Designing a minibinder against an iron-molybdenum cofactor biosynthesis domain

The target is a dinitrogenase iron-molybdenum cofactor biosynthesis domain-containing protein from Christensenella, possibly just one domain of it. Its binding site consists mainly of loops rich in histidine and glycine, with the beginnings of two helices.

Target sequence: MKIAVASEEKNVSGHFGHCSNFNIFTTEGKSITSSENVVSPGHDHNLIEFLADRGVNVIISGGMGAGAREKFDAKGIEIVTGAQGVAKDAAQAFLDGSLVSDDSVCCRHEHAHECHEK

Starting binder, 63 residues: SVSYQDVKDYLKSIPGVTEEEVEFVTEYDVNIDGWRNKGLSDEEIYRKAYDIIIDVVRERLNQ

Structure prediction before any mutation:
């Protein structure tokens, strides 16, 4: 499995589309077995395909626009937003089940105005 | 209330911002409903979009 973290160097980026690089972690079970740092193609509409072509299964970021979310959903890529701090730690927290997307906790019941978090 | 077209129109009005940058930022980094659900006012939504696109423009001009 591969987890990509939208990043500024080694830290989670607050923005998916405007980030400097992706830290991509290859995982087996709950263990990160390898990592790579990939410079973002930047301001490019092919950004979703760039990650999909690398076999990314999960994308983690601080925030993500609605259009990018639709594109990841269409490719079956899981989205996690509301992450911060060290990118590797965010990926590990996701594997451990301690990092949950900030929009999934509030939207479990799909109530209006209950999803206050990013 | 603020719409995606309202945000696009606002960002297009900023000197030095390209239409391509507006389309990219509004698609990939703007999440009006998500931000409103987090308690952002209309004014805060505009400011957040502005801050994002200014960073995009600054990066282009510095590259």
């Amino acid at each position: 499995m591969k987890i990509a973290v939208a990043s500024e160097e080694k830290n989670v980026s607050g923005h998916f589309g405007h980030c400097s690089n992706f830290n991509i972690f290859t995982t087996e079970g709950k263990s990160i077995t390898s990592s790579e740092n990939v410079v973002s193609p930047g301001h490019d509409h092919n950004l979703i395909e760039f990650l999909a072509d690398r076999g990314v299964n999960v994308i983690i970021s601080g925030g993500m626009g609605a259009g990018a979310r639709e594109k990841f959903d269409a490719k079956g890529i899981e989205i996690v937003t509301g992450a911060q701090g060290v990118a590797k730690d965010a990926a590990q927290a996701f594997l451990d089940g301690s990092l949950v997307s900030d929009d999934s906790v509030c939207c479990r019941h799909e109530h209006a105005h209950e999803c206050h978090e990013k | 209330s603020v719409s995606y077209q309202d945000v696009k129109d606002y960002l297009k009005s900023i000197p030095g911002v390209t239409e391509e940058e507006v389309e990219f930022v509004t698609e990939y980094d703007v999440n009006i409903d998500g931000w409103r659900n987090k308690g952002l006012s209309d004014e805060e939504i505009y400011r957040k979009a502005y801050d994002i696109i200014i960073d995009v423009v600054r990066e282009r001009l510095n590259q």

All structures and effects on binding here are a prediction model's presumably sensible guesses, not measurements. Each mutant is compared with the best design so far, called the template.

The first mutant carries N37T in binder helix 3, where the asparagine has no steady contact with the target. It ranks about level with the template and is not kept. Threonine finds no partner either, which probably explains the indifference.

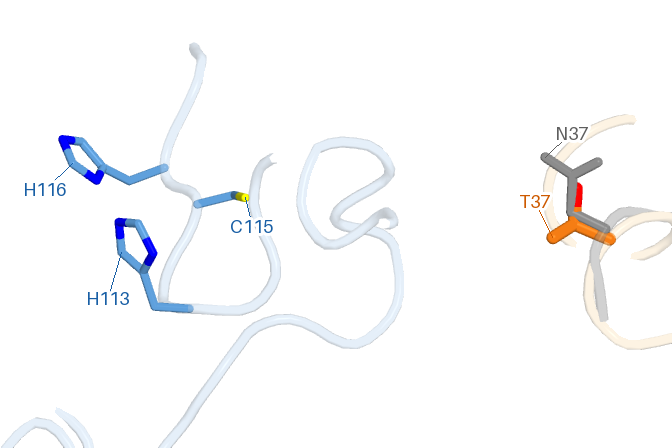
Binder replacement N37T with target H113, C115 and H116, showing the old side chain in gray, the new one in orange and target residues in blue. Dashes in these pictures mark polar contacts in a single prediction; the text follows the consensus of the predictions, so the two can differ.

Next door, K38T replaces a binder lysine that forms a salt bridge with target D102. Predicted affinity hardly changes, so the template stays. T38 has no steady target contact, suggesting that the bridge is worth little, as is common for charge pairs exposed to water.

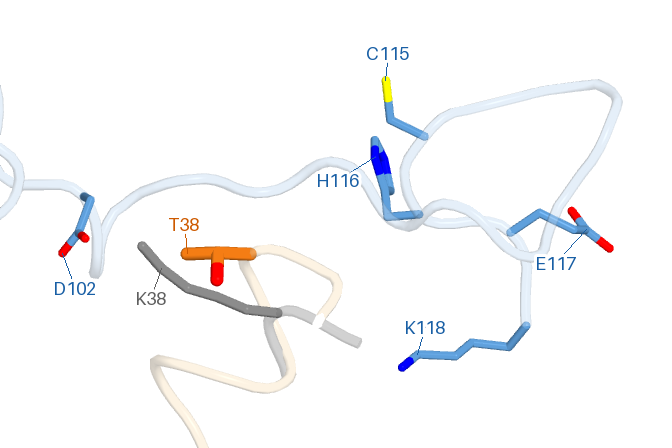
Binder K38T with target D102 and C115 to K118.

K38Q exchanges the same partner of D102 for a long, neutral amide. This mutant scores about the same as the template and is set aside. Glutamine hydrogen-bonds to D102, so a salt bridge, a hydrogen bond and no contact appear roughly equivalent here.

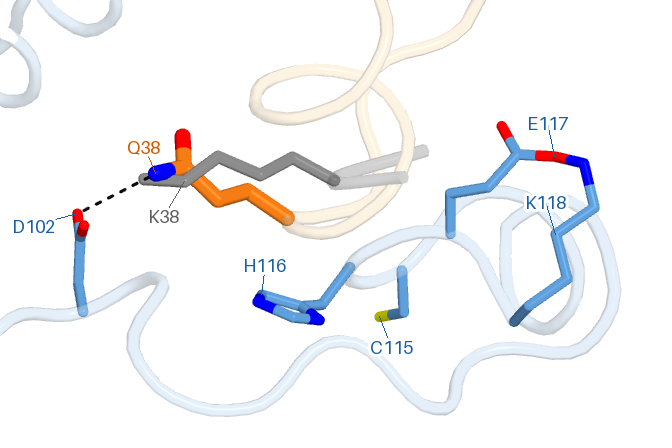
Binder K38Q with target D102 and C115 to K118.

K38H alters that lysine again, together with V56F in binder helix 4, where valine rests against target H18 and H43. The ranking is essentially unchanged, and neither replacement is kept. H38 only grazes target D102 and D103, while F56 meets the same histidines as valine, apparently gaining little from its size.

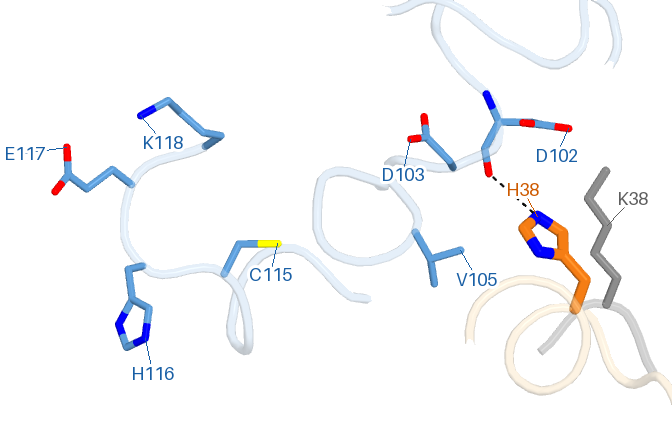
Binder K38H with target residues including D102, D103 and V105.

In binder helix 2, E21Q neutralizes a glutamate that lacks a steady target partner. By the model, binding is about as likely as before, and the template stands. Q21 also makes no lasting contact, so this charge seems unimportant.

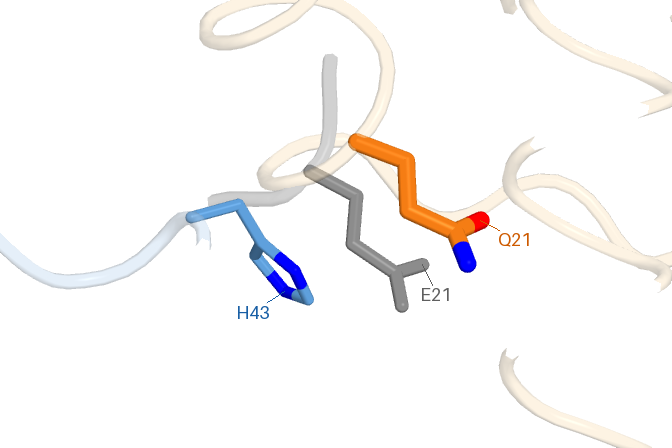
Binder E21Q with target H43.

Further along helix 2, D29A removes a carboxylate that lies against target G17 and hydrogen-bonds to the backbone of G17 and H18. The mutant ranks far lower and is dropped. The model cannot place it confidently on the target. A carboxylate is a good acceptor for a loop's backbone NH groups, and alanine's methyl group presumably leaves that loop unanchored.

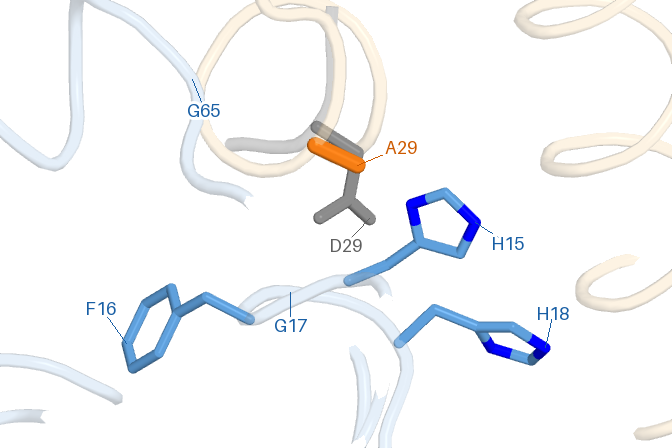
Binder D29A with target H15 to H18 and G65.

The next mutant combines F24K and V56Y. F24, in binder helix 2, touches target G17, H43, D44 and H45, while V56 touches H18 and H43. Predicted affinity is higher, and this pair becomes the template. K24 lies against H43, and Y56 keeps both of valine's histidine partners. Binder Y28 also shifts toward target G17 and H43, giving up A68 and K71. Tyrosine may cover the histidines better, but this mutant alone cannot divide the credit.

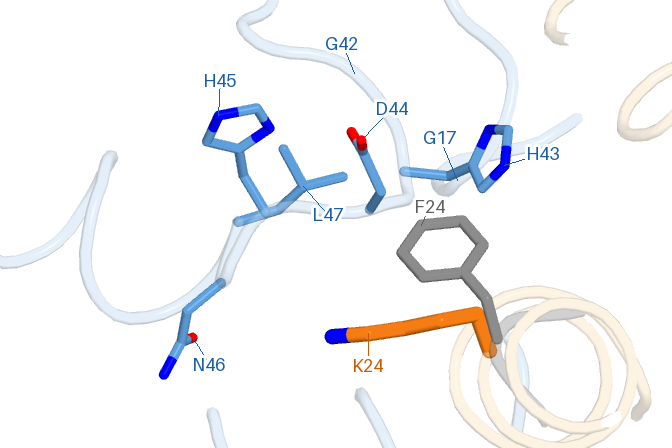
Binder F24K with target G17 and G42 to L47.

D55L puts leucine in binder helix 4, where aspartate sits against target H18. The mutant scores far above the template and takes its place. L55 touches the same histidine, and binder D29 gains contact with target H15. A nonpolar side chain probably covers the ring without the cost of stripping water from a carboxylate.

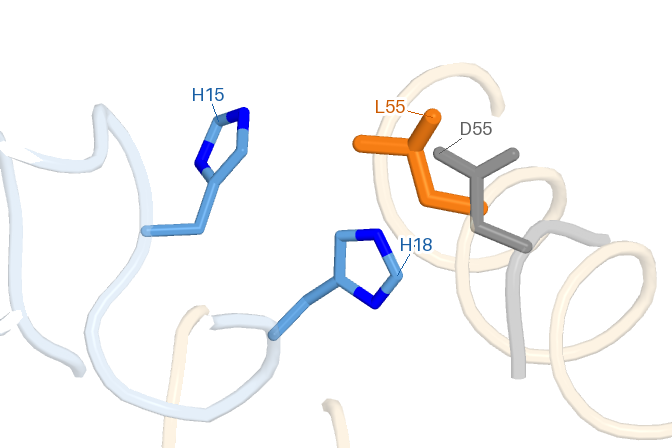
Binder D55L with target H15 and H18.

E21N and Y28Q come together in helix 2. Binder E21 only brushes target H43, whereas Y28 nestles among F16, G17, H43, L47 and I48, hydrogen-bonds to the backbone of H45 and L47, and pairs its own backbone with G65. The replacements are predicted to destabilize the complex greatly, and both are discarded. N21 still brushes H43, but Q28 retains only G17 and the G65 bond. Losing the tyrosine is the likelier cause, though the replacements are not tested separately.

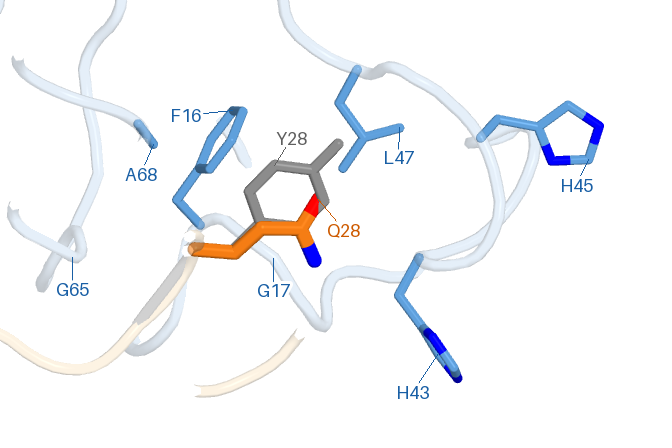
Binder Y28Q with target residues including F16, G17, H45, L47 and G65.

With L55F, the binder leucine against target H18 becomes aromatic. Predicted affinity is far lower, so leucine stays. F55 still meets H18, but binder E59 loses its contact with that histidine, and D29 loses target H15. The larger, rigid ring may disturb its neighbours, suggesting that shape matters here as well as nonpolar character.

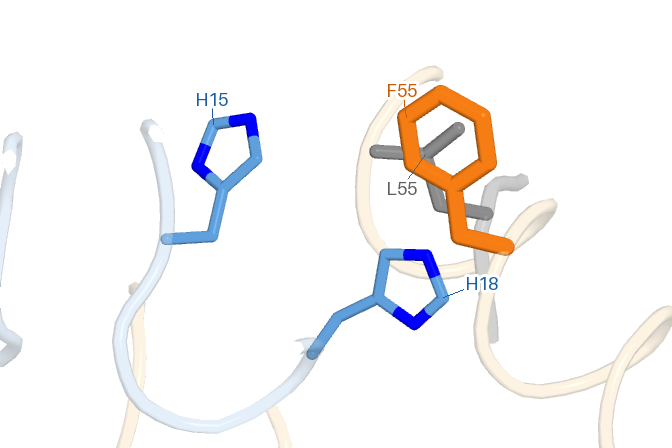
Binder L55F with target H15 and H18.

Y56V restores the original valine where the binder's tyrosine now touches target G17, H18 and H43. The model finds this mutant much less likely to bind, and Y56 is retained. Valine reaches only H43. This isolates the tyrosine's importance in the current template, probably as a bridge between two target loops. The contacts do not explain why phenylalanine brought no gain earlier, although it lacks the hydroxyl and was tried in a different background.

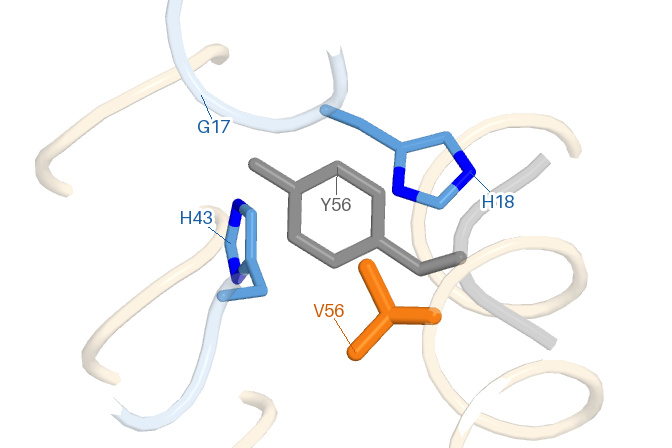
Binder Y56V with target G17, H18 and H43.

Y28K substitutes a flexible, charged chain for the binder ring lodged among target F16, L47 and I48. It ranks far below the template and is not kept. No reliable binding arrangement emerges, plausibly because lysine neither fills this largely nonpolar pocket nor suits its chemistry.

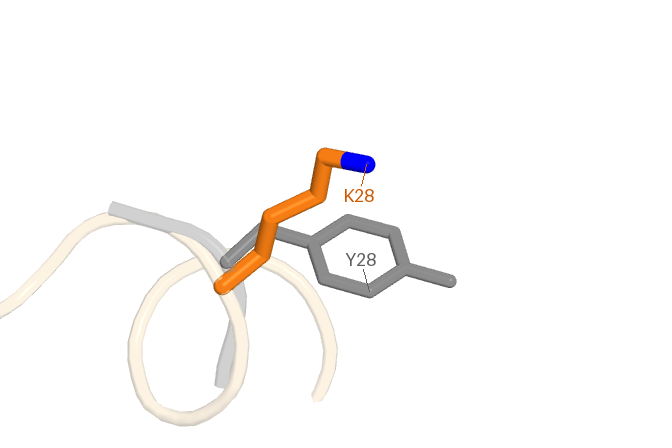
Binder Y28K, with the old binder laid onto the new pose and no target residue close enough to draw.

In binder helix 4, I52Y replaces an isoleucine that leans on target H15. The mutant scores far below the template, which keeps I52. Its position on the target is uncertain, so there are no trustworthy new contacts to interpret. Tyrosine may simply be too large for the space.

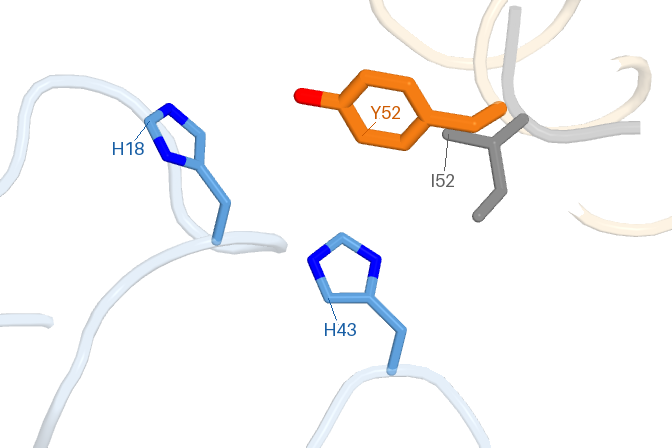
Binder I52Y with target H18 and H43, the old binder laid onto the new pose.

D29E lengthens the binder carboxylate that now touches target H15 and hydrogen-bonds to the backbone of F16 and G17. The replacement is predicted to stabilize the complex and enters the template. E29 keeps those interactions and also bonds to the backbone of H18, so the extra methylene probably seats the charge better in the loop. Elsewhere, binder E20 takes over contact with target D44 from K24, which gains a bond to the backbone of H43.

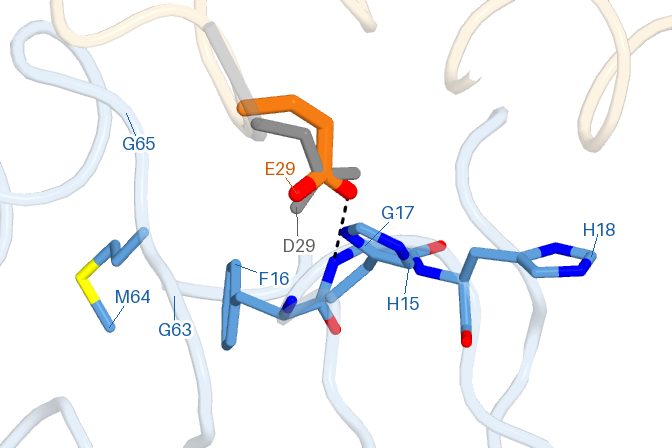
Binder D29E with target H15 to H18 and G63 to G65.

Y28F removes just the hydroxyl from the binder tyrosine, which fills its pocket and bonds to the backbone of target H45 and L47. Predicted affinity is much lower, and tyrosine stays. F28 preserves the ring's packing and the backbone bond to G65, but the bonds to H45 and L47 disappear, as does binder K24's bond to H43. The hydroxyl therefore seems crucial, probably because it satisfies backbone groups that the ring shields from water.

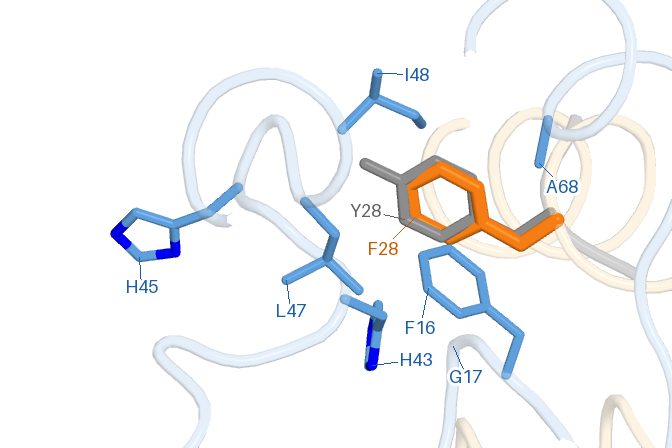
Binder Y28F with target residues including F16, H43, H45, L47 and I48.

K24Q changes the binder lysine that lies along target H43 and hydrogen-bonds to the backbone of H43 and H45. By the model, the mutant is far less likely to bind, and it is rejected. Q24 bonds to H43 and touches H43 and D44, but the backbone bonds are gone, and binder E20 loses D44. Lysine's reach and positive charge likely suit this loop's carbonyl oxygens better than a shorter, neutral amide does.

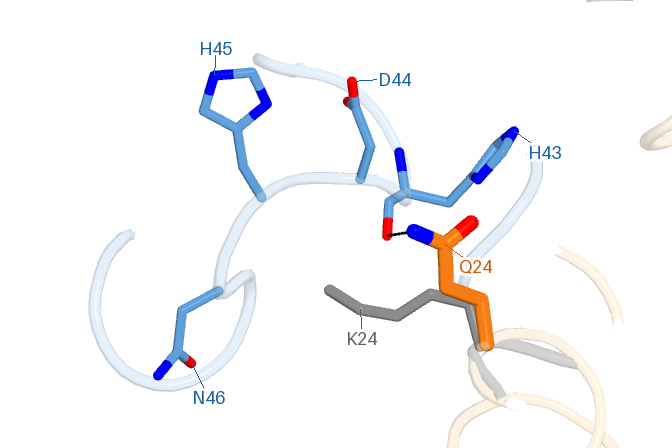
Binder K24Q with target H43 to N46.

E29K reverses the charge of the binder residue that touches target H15 and bonds to the backbone from F16 to H18. It ranks far lower, leaving the template unchanged. The model settles on no dependable complex. Lysine's ammonium group cannot accept hydrogen bonds from backbone NH groups, a likely explanation that also fits the alanine result.

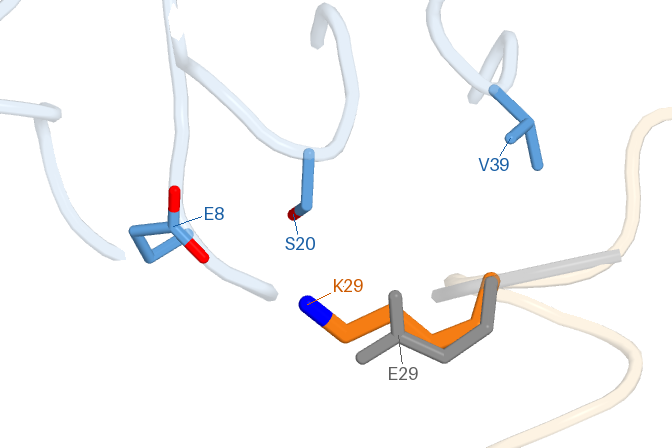
Binder E29K with target E8, S20 and V39, the old binder laid onto the new pose.

The best design overall carries F24K, D29E, D55L and V56Y. It ranks far above the starting binder, and its interface is predicted with confidence.

Final sequence: SVSYQDVKDYLKSIPGVTEEEVEKVTEYEVNIDGWRNKGLSDEEIYRKAYDIIILYVRERLNQ

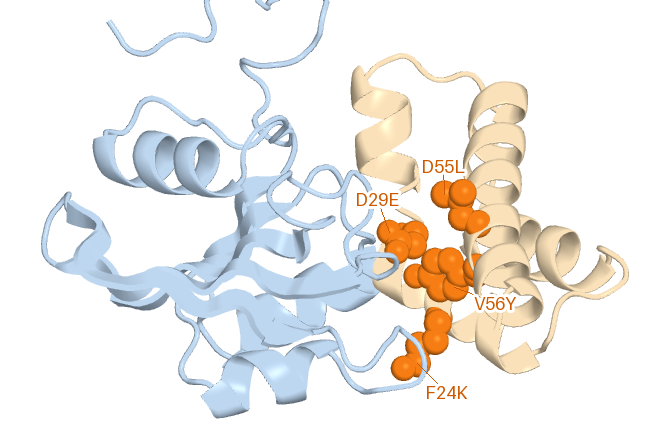
The whole final complex, with the target in pale blue, the binder in pale orange and side chains that differ from the start as orange spheres.

The predictions favor a binder whose helix 2 satisfies the backbone of the target's loops. That means lysine at 24 for target H43 and H45, tyrosine at 28 with both ring and hydroxyl, and a carboxylate at 29, preferably glutamate, for F16 to H18. Binder E27 and V30 add backbone bonds to target A66 through A68, and E27 forms a salt bridge with K71, though neither position is varied.

On helix 4, the predictions favor a close fit against the target's histidines: isoleucine at 52 on H15, leucine at 55 on H18, and tyrosine at 56 across H18 and H43. Binder positions 21, 37 and 38 appear tolerant. The changes to avoid, by the model, are removing or reversing the charge at 29, giving up tyrosine at 28, exchanging lysine for glutamine at 24, shrinking 56 to valine, and putting aromatic bulk at 52 or 55.